A valine on one of the target's helices, flanked by a glutamate and a threonine, lay at the heart of the starting interface. The target was an anti-sigma factor antagonist from Eubacteriales, and the binder was a nanobody. All structures and binding effects here were model predictions, and experiments might show something different.

Target sequence: MLDINMKENGKELTVELKGELNVGTSPELEQALKGKLEEVDKLIFDLSGLEYISSAGLRVLLFSHQTVSKNGTMIIRNLTDEVKDIFEVTGFSDAMNIE

Starting nanobody, numbered sequentially rather than by an antibody scheme: EVQLQASGGGLVQAGGSLRLSCAASGRTSGIAAMAWFRQAPGKEREFVTAINWSDGTTSYTDSVKGRFTISRDNAKNTVYLEMNSLKPEDTAVYYCATVSRDYYDSDGDLVLKLYWGQGTQVTVSS

The predicted pose of the binder on its target:
């Protein structure tokens, strides 16, 4: 189950995720982001409620980063312990701007 | 399930060197990366270094760069940590960890699982 909460403020988009980002829920995030990433200067993922991420989830975050980086920046905030450990072990942390 | 066995810890004087190893067994075909963490007494566990299992790309926490080297032997499913120029603040229990792509769940998701080994004690005397 994934709960997606999005806030737009000018060219800044904040996306709050709660639950799990996996093969079953990644399409929901992709659909919510559709058409929005090209319009923003700053994309913020607030992952304070994200308890798990799979390979499918990592791909959505990577695609979002690649898309936004053409025109702006992406920031990841508030990783939970398990997701942080996964990011560190996989090297995903090195590719991302994490606060 | 993946089991991790770390070894190589011990007591060493400041400036000295140690080499840790961590062997993986069980369902090792899905290993995506292996890493070392450490936990000093009374502190939270912290990331030290990781290596990508397929291409050998490494990452290091800033406090160990230039002193620690991670390497792998894919045939033995083993990761190594060469620790040089050790300092008293490196004193900790060192844990190995792996992220494995173990299996597809009932929904067809390729599950990433984080596995931890038991620790090995490294003590650096002044």
């Amino acid at each position: 189950m994934l709960d997606i909460n999005m806030k737009e403020n000018g060219k800044e988009l904040t996306v709050e995720l709660k639950g799990e980002l996996n093969v079953g829920t990644s399409p929901e995030l992709e659909q919510a982001l559709k058409g929005k990433l090209e319009e923003v200067d700053k994309l913020i993922f607030d992952l304070s409620g994200l308890e798990y991420i799979s390979s499918a989830g990592l791909r959505v975050l990577l695609f979002s980063h690649q898309t936004v980086s053409k025109n702006g920046t992406m920031i990841i905030r508030n990783l939970t312990d398990e997701v942080k450990d996964i990011f560190e072990v996989t090297g995903f942390s090195d590719a991302m701007n994490i606060e | 399930e993946v089991q991790l066995q770390a070894s190589g810890g011990g007591l060493v004087q400041a400036g000295g060197s140690l080499r840790l190893s961590c062997a993986a067994s069980g369902r090792t075909s899905g290993i995506a990366a292996m890493a070392w963490f450490r936990q000093a007494p009374g502190k939270e566990r912290e990331f030290v270094t990781a290596i990508n299992w397929s291409d050998g790309t490494t990452s290091y926490t800033d406090s160990v760069k230039g002193r620690f080297t991670i390497s792998r032997d894919n045939a033995k499913n083993t990761v190594y940590l060469e620790m040089n120029s050790l300092k008293p603040e490196d004193t900790a229990v060192y844990y190995c960890a792996t992220v494995s792509r173990d299996y597809y769940d009932s929904d067809g998701d390729l599950v990433l699982k984080l596995y931890w080994g038991q620790g090995t004690q490294v003590t650096v005397s002044s």

That valine, the target's V89, was surrounded by the binder's A33, A35, F37, A50 and V99. The binder's CDR3 loop also reached the target's N22, V23, Y52, S54 and S55. Each design made one swap in the incumbent, the best binder up to that point, and was compared with it.

A33V, in CDR1, was expected to hurt binding. The alanine had rested against the target's V89, and with valine the complex could not be modelled reliably. A branched side chain probably needed more room than this spot offered.

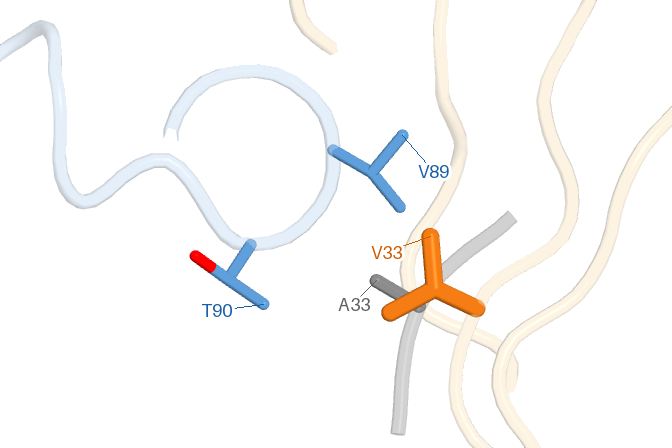
A33V beside the target's V89 and T90, with the old side chain gray, the new one orange and target residues blue. Dashes in these pictures mark polar contacts in a single prediction; a bond that most other predictions lack is treated as absent in the text.

With L114N, in CDR3, predicted binding was much weaker. The leucine had lain against the target's D85, and the variant found no dependable placement. Although aspartate is charged, the contact may have relied on a nonpolar surface that asparagine could not supply.

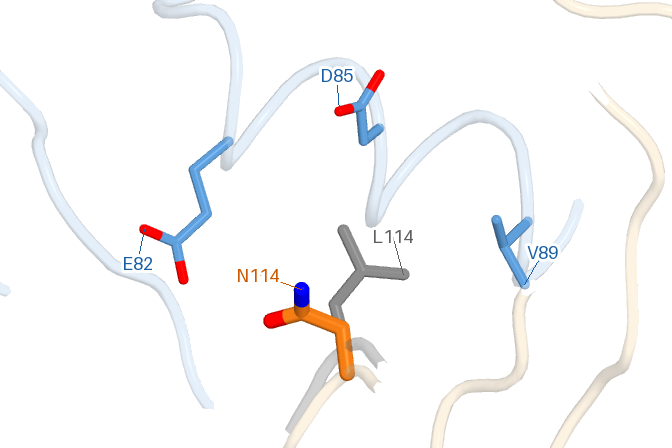
L114N laid onto the earlier design's pose, with the target's E82, D85 and V89.

V99L, also in CDR3, left predicted binding essentially unchanged. Valine had touched the target's V89 and T90, whereas leucine touched only V89, and the binder's A33 lost its own contact with that residue. The longer side chain was tolerated, but valine stayed.

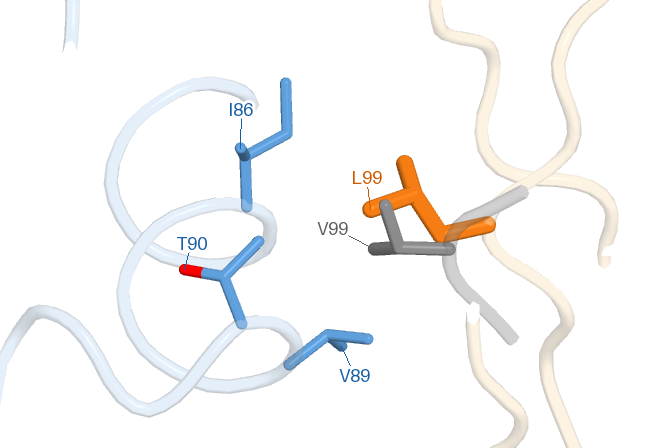
V99L with the target's I86, V89 and T90.

L114F was expected to reduce affinity sharply. Leucine's contact with the target's D85 again gave way to an uncertain complex. Since both a polar amide and an aromatic ring fared badly, the position seemed to need leucine's shape as well as its hydrophobicity.

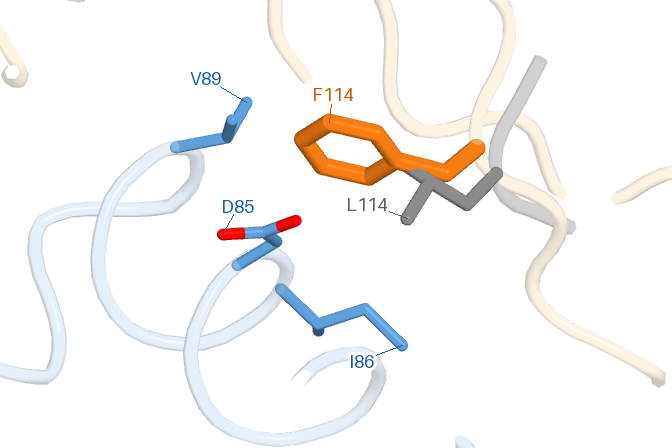
L114F with the target's D85, I86 and V89.

Predicted binding was reduced by A50Y, in CDR2. This alanine also bordered the target's V89, and the tyrosine variant had no trustworthy binding mode. The ring probably crowded the space that the target's valine occupied.

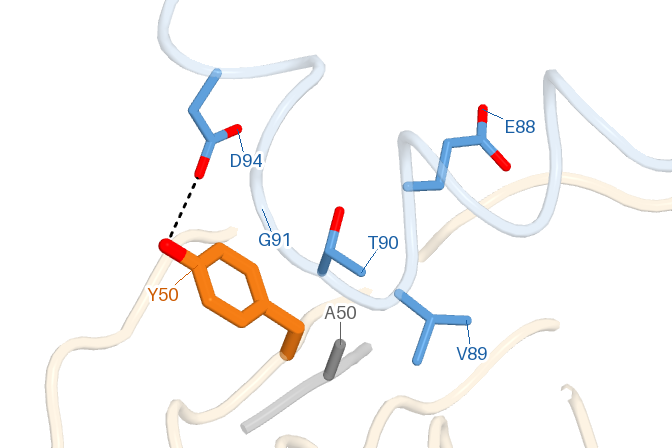
A50Y with the target's E88, V89, T90, G91 and D94.

A50D was expected to hurt a great deal. The alanine's contact with the target's V89 was again replaced by an unresolved arrangement. Aspartate would put a charge beside that nonpolar valine and near the target's acidic E88 and D94, so the position seemed to suit something both small and neutral.

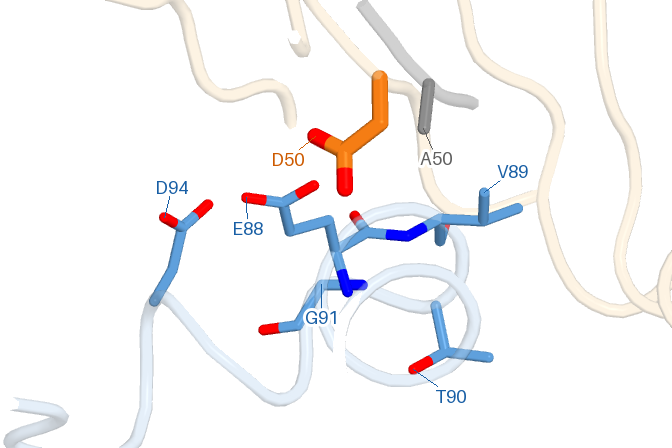
A50D with the target's E88, V89, T90, G91 and D94.

D109F, in CDR3, made predicted binding much stronger and became the incumbent. Aspartate had touched the target's N22 and V23 and hydrogen-bonded to S54 and the V23 backbone. Phenylalanine gave up those bonds and spread across N22, V23 and G24. Elsewhere, the binder's V99 reached the target's I86 and its Y103 engaged Y52, while its L112 lost a backbone bond to Y52 and its W116 left D85. Covering the loop with a ring, perhaps helped by these shifts, apparently outweighed the lost bonds.

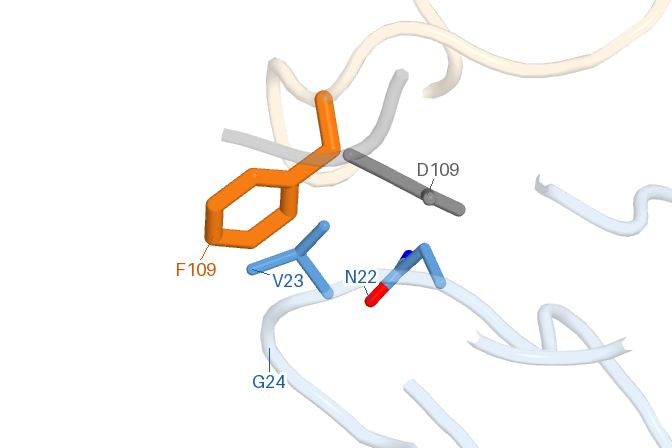
D109F with the target's N22, V23 and G24, the old binder laid onto the new pose.

S106I, in CDR3, greatly reduced predicted binding. Serine had hydrogen-bonded to the target's E20 through both side chain and backbone, but isoleucine made no lasting contact. The binder's D105 also left E20 and its Y103 left Y52, although its W116 returned to D85. Losing a polar partner for E20 probably loosened this stretch of the loop.

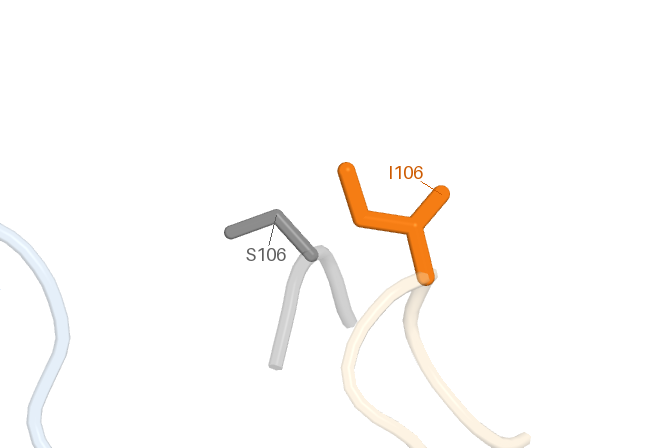
S106I with the old binder laid onto the new pose and no target residue close enough to be drawn.

A32Y, in CDR1, was expected to enhance affinity and was carried forward alongside F109. Alanine had made no steady contact, whereas tyrosine reached the target's T90. The backbone of the binder's D107 also gained a hydrogen bond to E20, and its W116 regained D85. The ring plausibly filled vacant space at the edge of the helical patch.

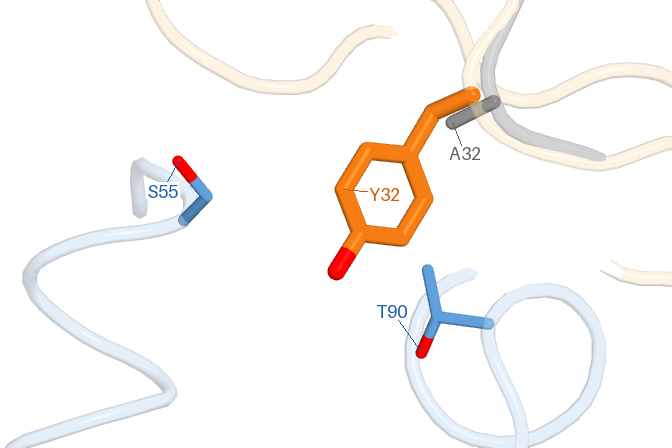
A32Y with the target's S55 and T90.

Predicted binding was far weaker with V111Q, in CDR3. Valine had nestled against the target's Y52 and I53, but glutamine kept only Y52, and the binder's Y103 lost its hold on that tyrosine. New contacts, including a salt bridge from the binder's R45 to the target's D85, did not compensate. A compact hydrophobic side chain seemed to suit this spot better.

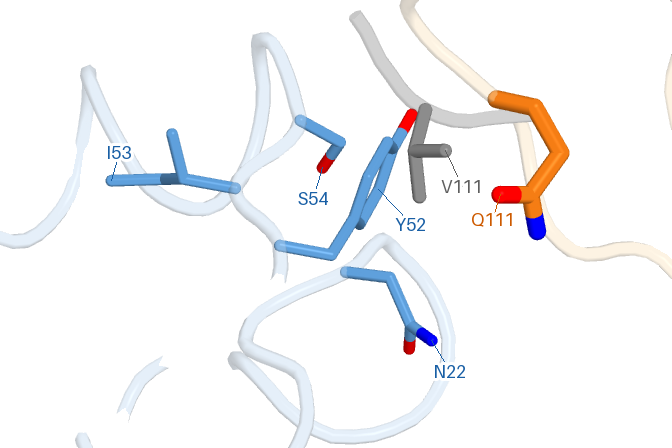
V111Q with the target's N22, Y52, I53 and S54.

F109D, which restored the original aspartate, was expected to hurt badly. The hydrogen bonds to the target's S54 and V23 backbone returned, but the contact with G24 went. So did backbone bonds from the binder's S106 and D107 to E20, and the contact of its V111 with I53. This suggested that phenylalanine also helped seat the surrounding loop.

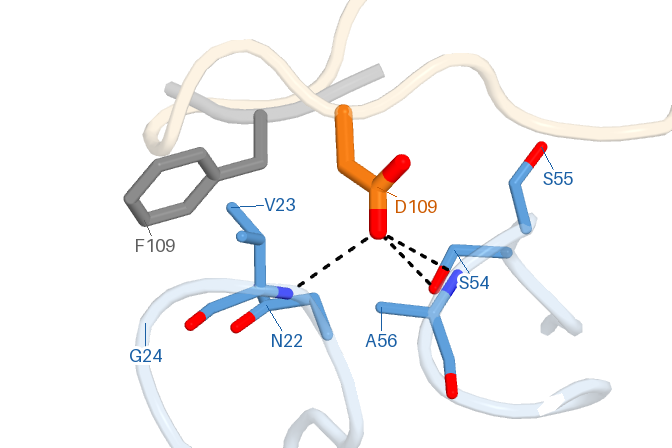
F109D with the target's N22, V23, G24, S54, S55 and A56.

With S106R, predicted binding was about unchanged. Arginine traded serine's hydrogen bonds to the target's E20 for salt bridges to E20 and E51, while the binder's W116 slipped off D85. Unlike isoleucine, both residues could engage this acidic patch, which may explain the tie. The incumbent kept serine.

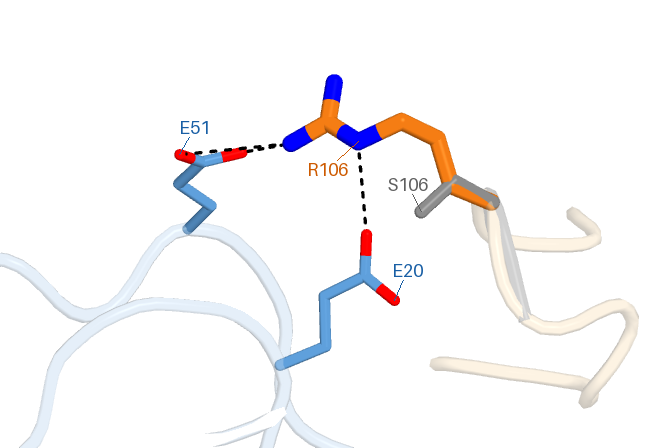
S106R with the target's E20 and E51.

Y103N, in CDR3, was expected to lower affinity substantially. The tyrosine had both leaned on and hydrogen-bonded to the target's Y52, and asparagine held no stable contact. Its amide could form hydrogen bonds in principle, but probably lacked the ring's reach and surface.

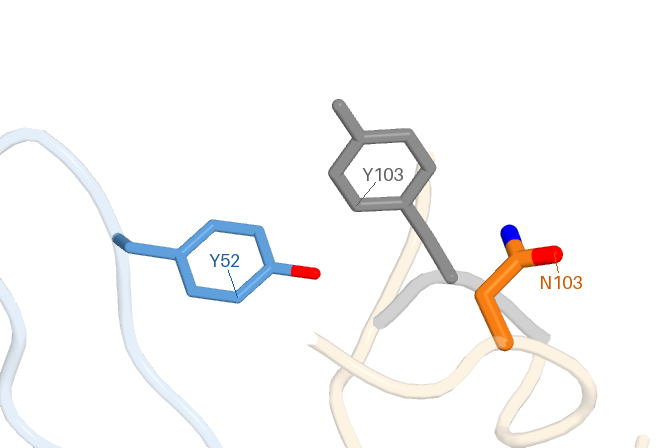
Y103N with the target's Y52.

R101E, in CDR3, improved predicted binding and joined the incumbent. Arginine had found no consistent partner. Glutamate settled against the target's S55 and hydrogen-bonded to its side chain and backbone, although the binder's W116 left D85. S55 lies at the start of a helix, where free backbone NH groups often favor a carboxylate, and that may account for the gain.

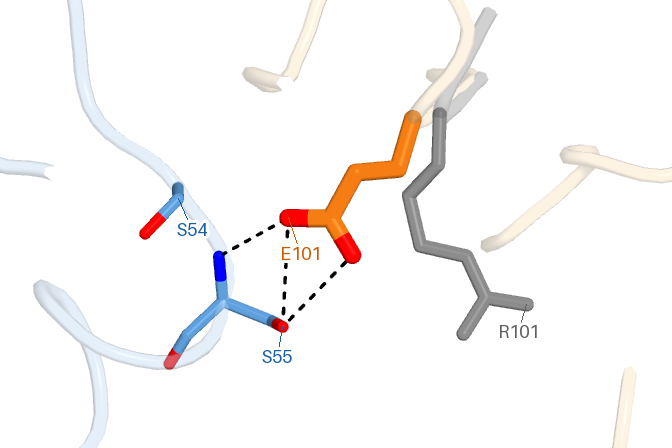
R101E with the target's S54 and S55.

D105R, in CDR3, made predicted binding much weaker. Aspartate had touched the target's E20 and Y52 and hydrogen-bonded to N22, despite sharing E20's negative charge. Arginine formed no salt bridge or other steady contact. The binder's Y104 moved onto E20 and Y52, while its E101, Y103 and S106 all lost contacts. The short side chain's fit apparently mattered more than the charge repulsion.

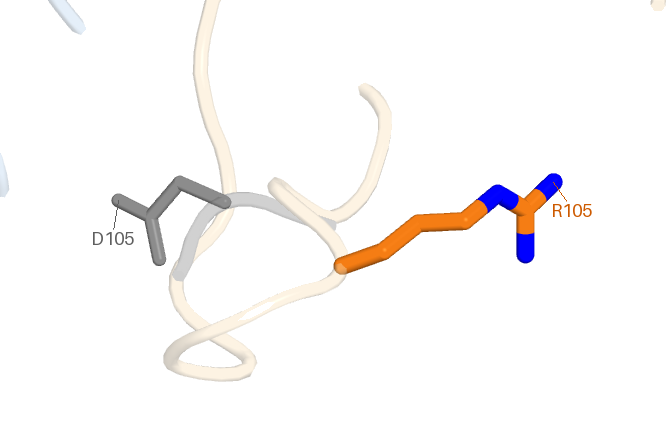
D105R with the old binder laid onto the new pose and no target residue near enough to be drawn.

Predicted binding was greatly reduced by L112T, in CDR3. Leucine had touched the target's S54, L58 and I86 while its backbone bonded to that of I53. Threonine kept the backbone bond and the S54 contact and added a hydrogen bond to the I53 backbone, but no longer reached L58 or I86. That hydrophobic contact was probably worth more than the added bond.

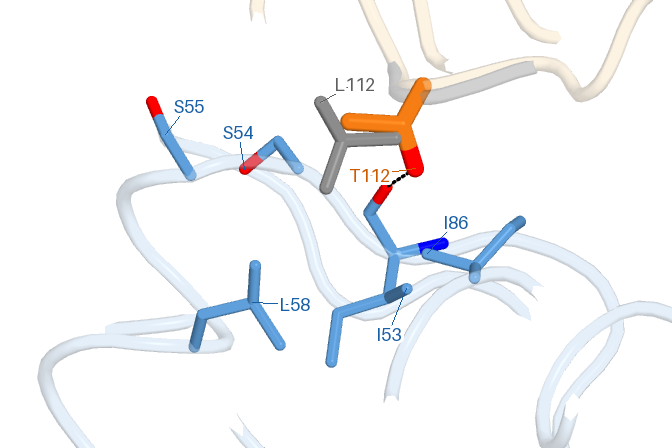
L112T with the target's I53, S54, S55, L58 and I86.

The best design overall combined A32Y, R101E and D109F. Its predicted binding was much stronger than that of the starting nanobody, and its interface was modelled with confidence.

Final sequence: EVQLQASGGGLVQAGGSLRLSCAASGRTSGIYAMAWFRQAPGKEREFVTAINWSDGTTSYTDSVKGRFTISRDNAKNTVYLEMNSLKPEDTAVYYCATVSEDYYDSDGFLVLKLYWGQGTQVTVSS

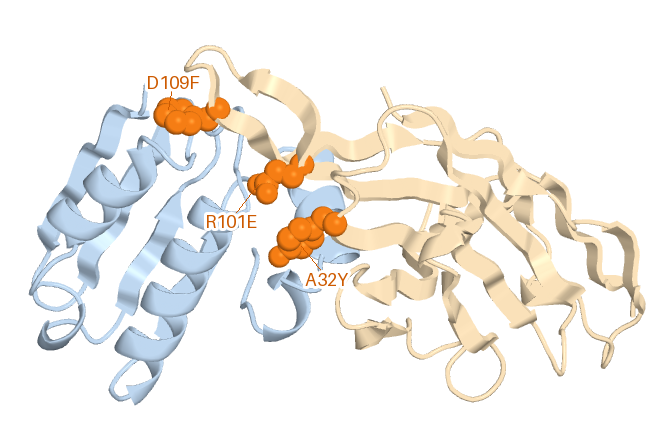
The final complex, with the target pale blue, the binder pale orange and side chains that differ from the start shown as orange spheres.

Along the target's helix from E82 to T90, the predictions favored a close, mostly nonpolar fit around V89: alanine at binder positions 33 and 50, valine or leucine at 99, leucine at 114 and a tyrosine at 32 reaching T90. In CDR3, they favored phenylalanine at 109 over the target's N22 to G24, tyrosine at 103 against Y52, valine at 111 against Y52 and I53, and leucine at 112 reaching L58 and I86. Polar groups were preferred where they had well-placed partners: glutamate at 101 for the target's S55, aspartate at 105 for N22, and serine or arginine at 106 for E20.

The predictions argued against bulk at binder positions 33 and 50, negative charge at 50, a ring at 114 and isoleucine at 106. They also disfavored trading hydrophobic or aromatic contacts for polar side chains, even when hydrogen bonds were gained, and reversing the charge at 105 simply because the target's E20 lay nearby.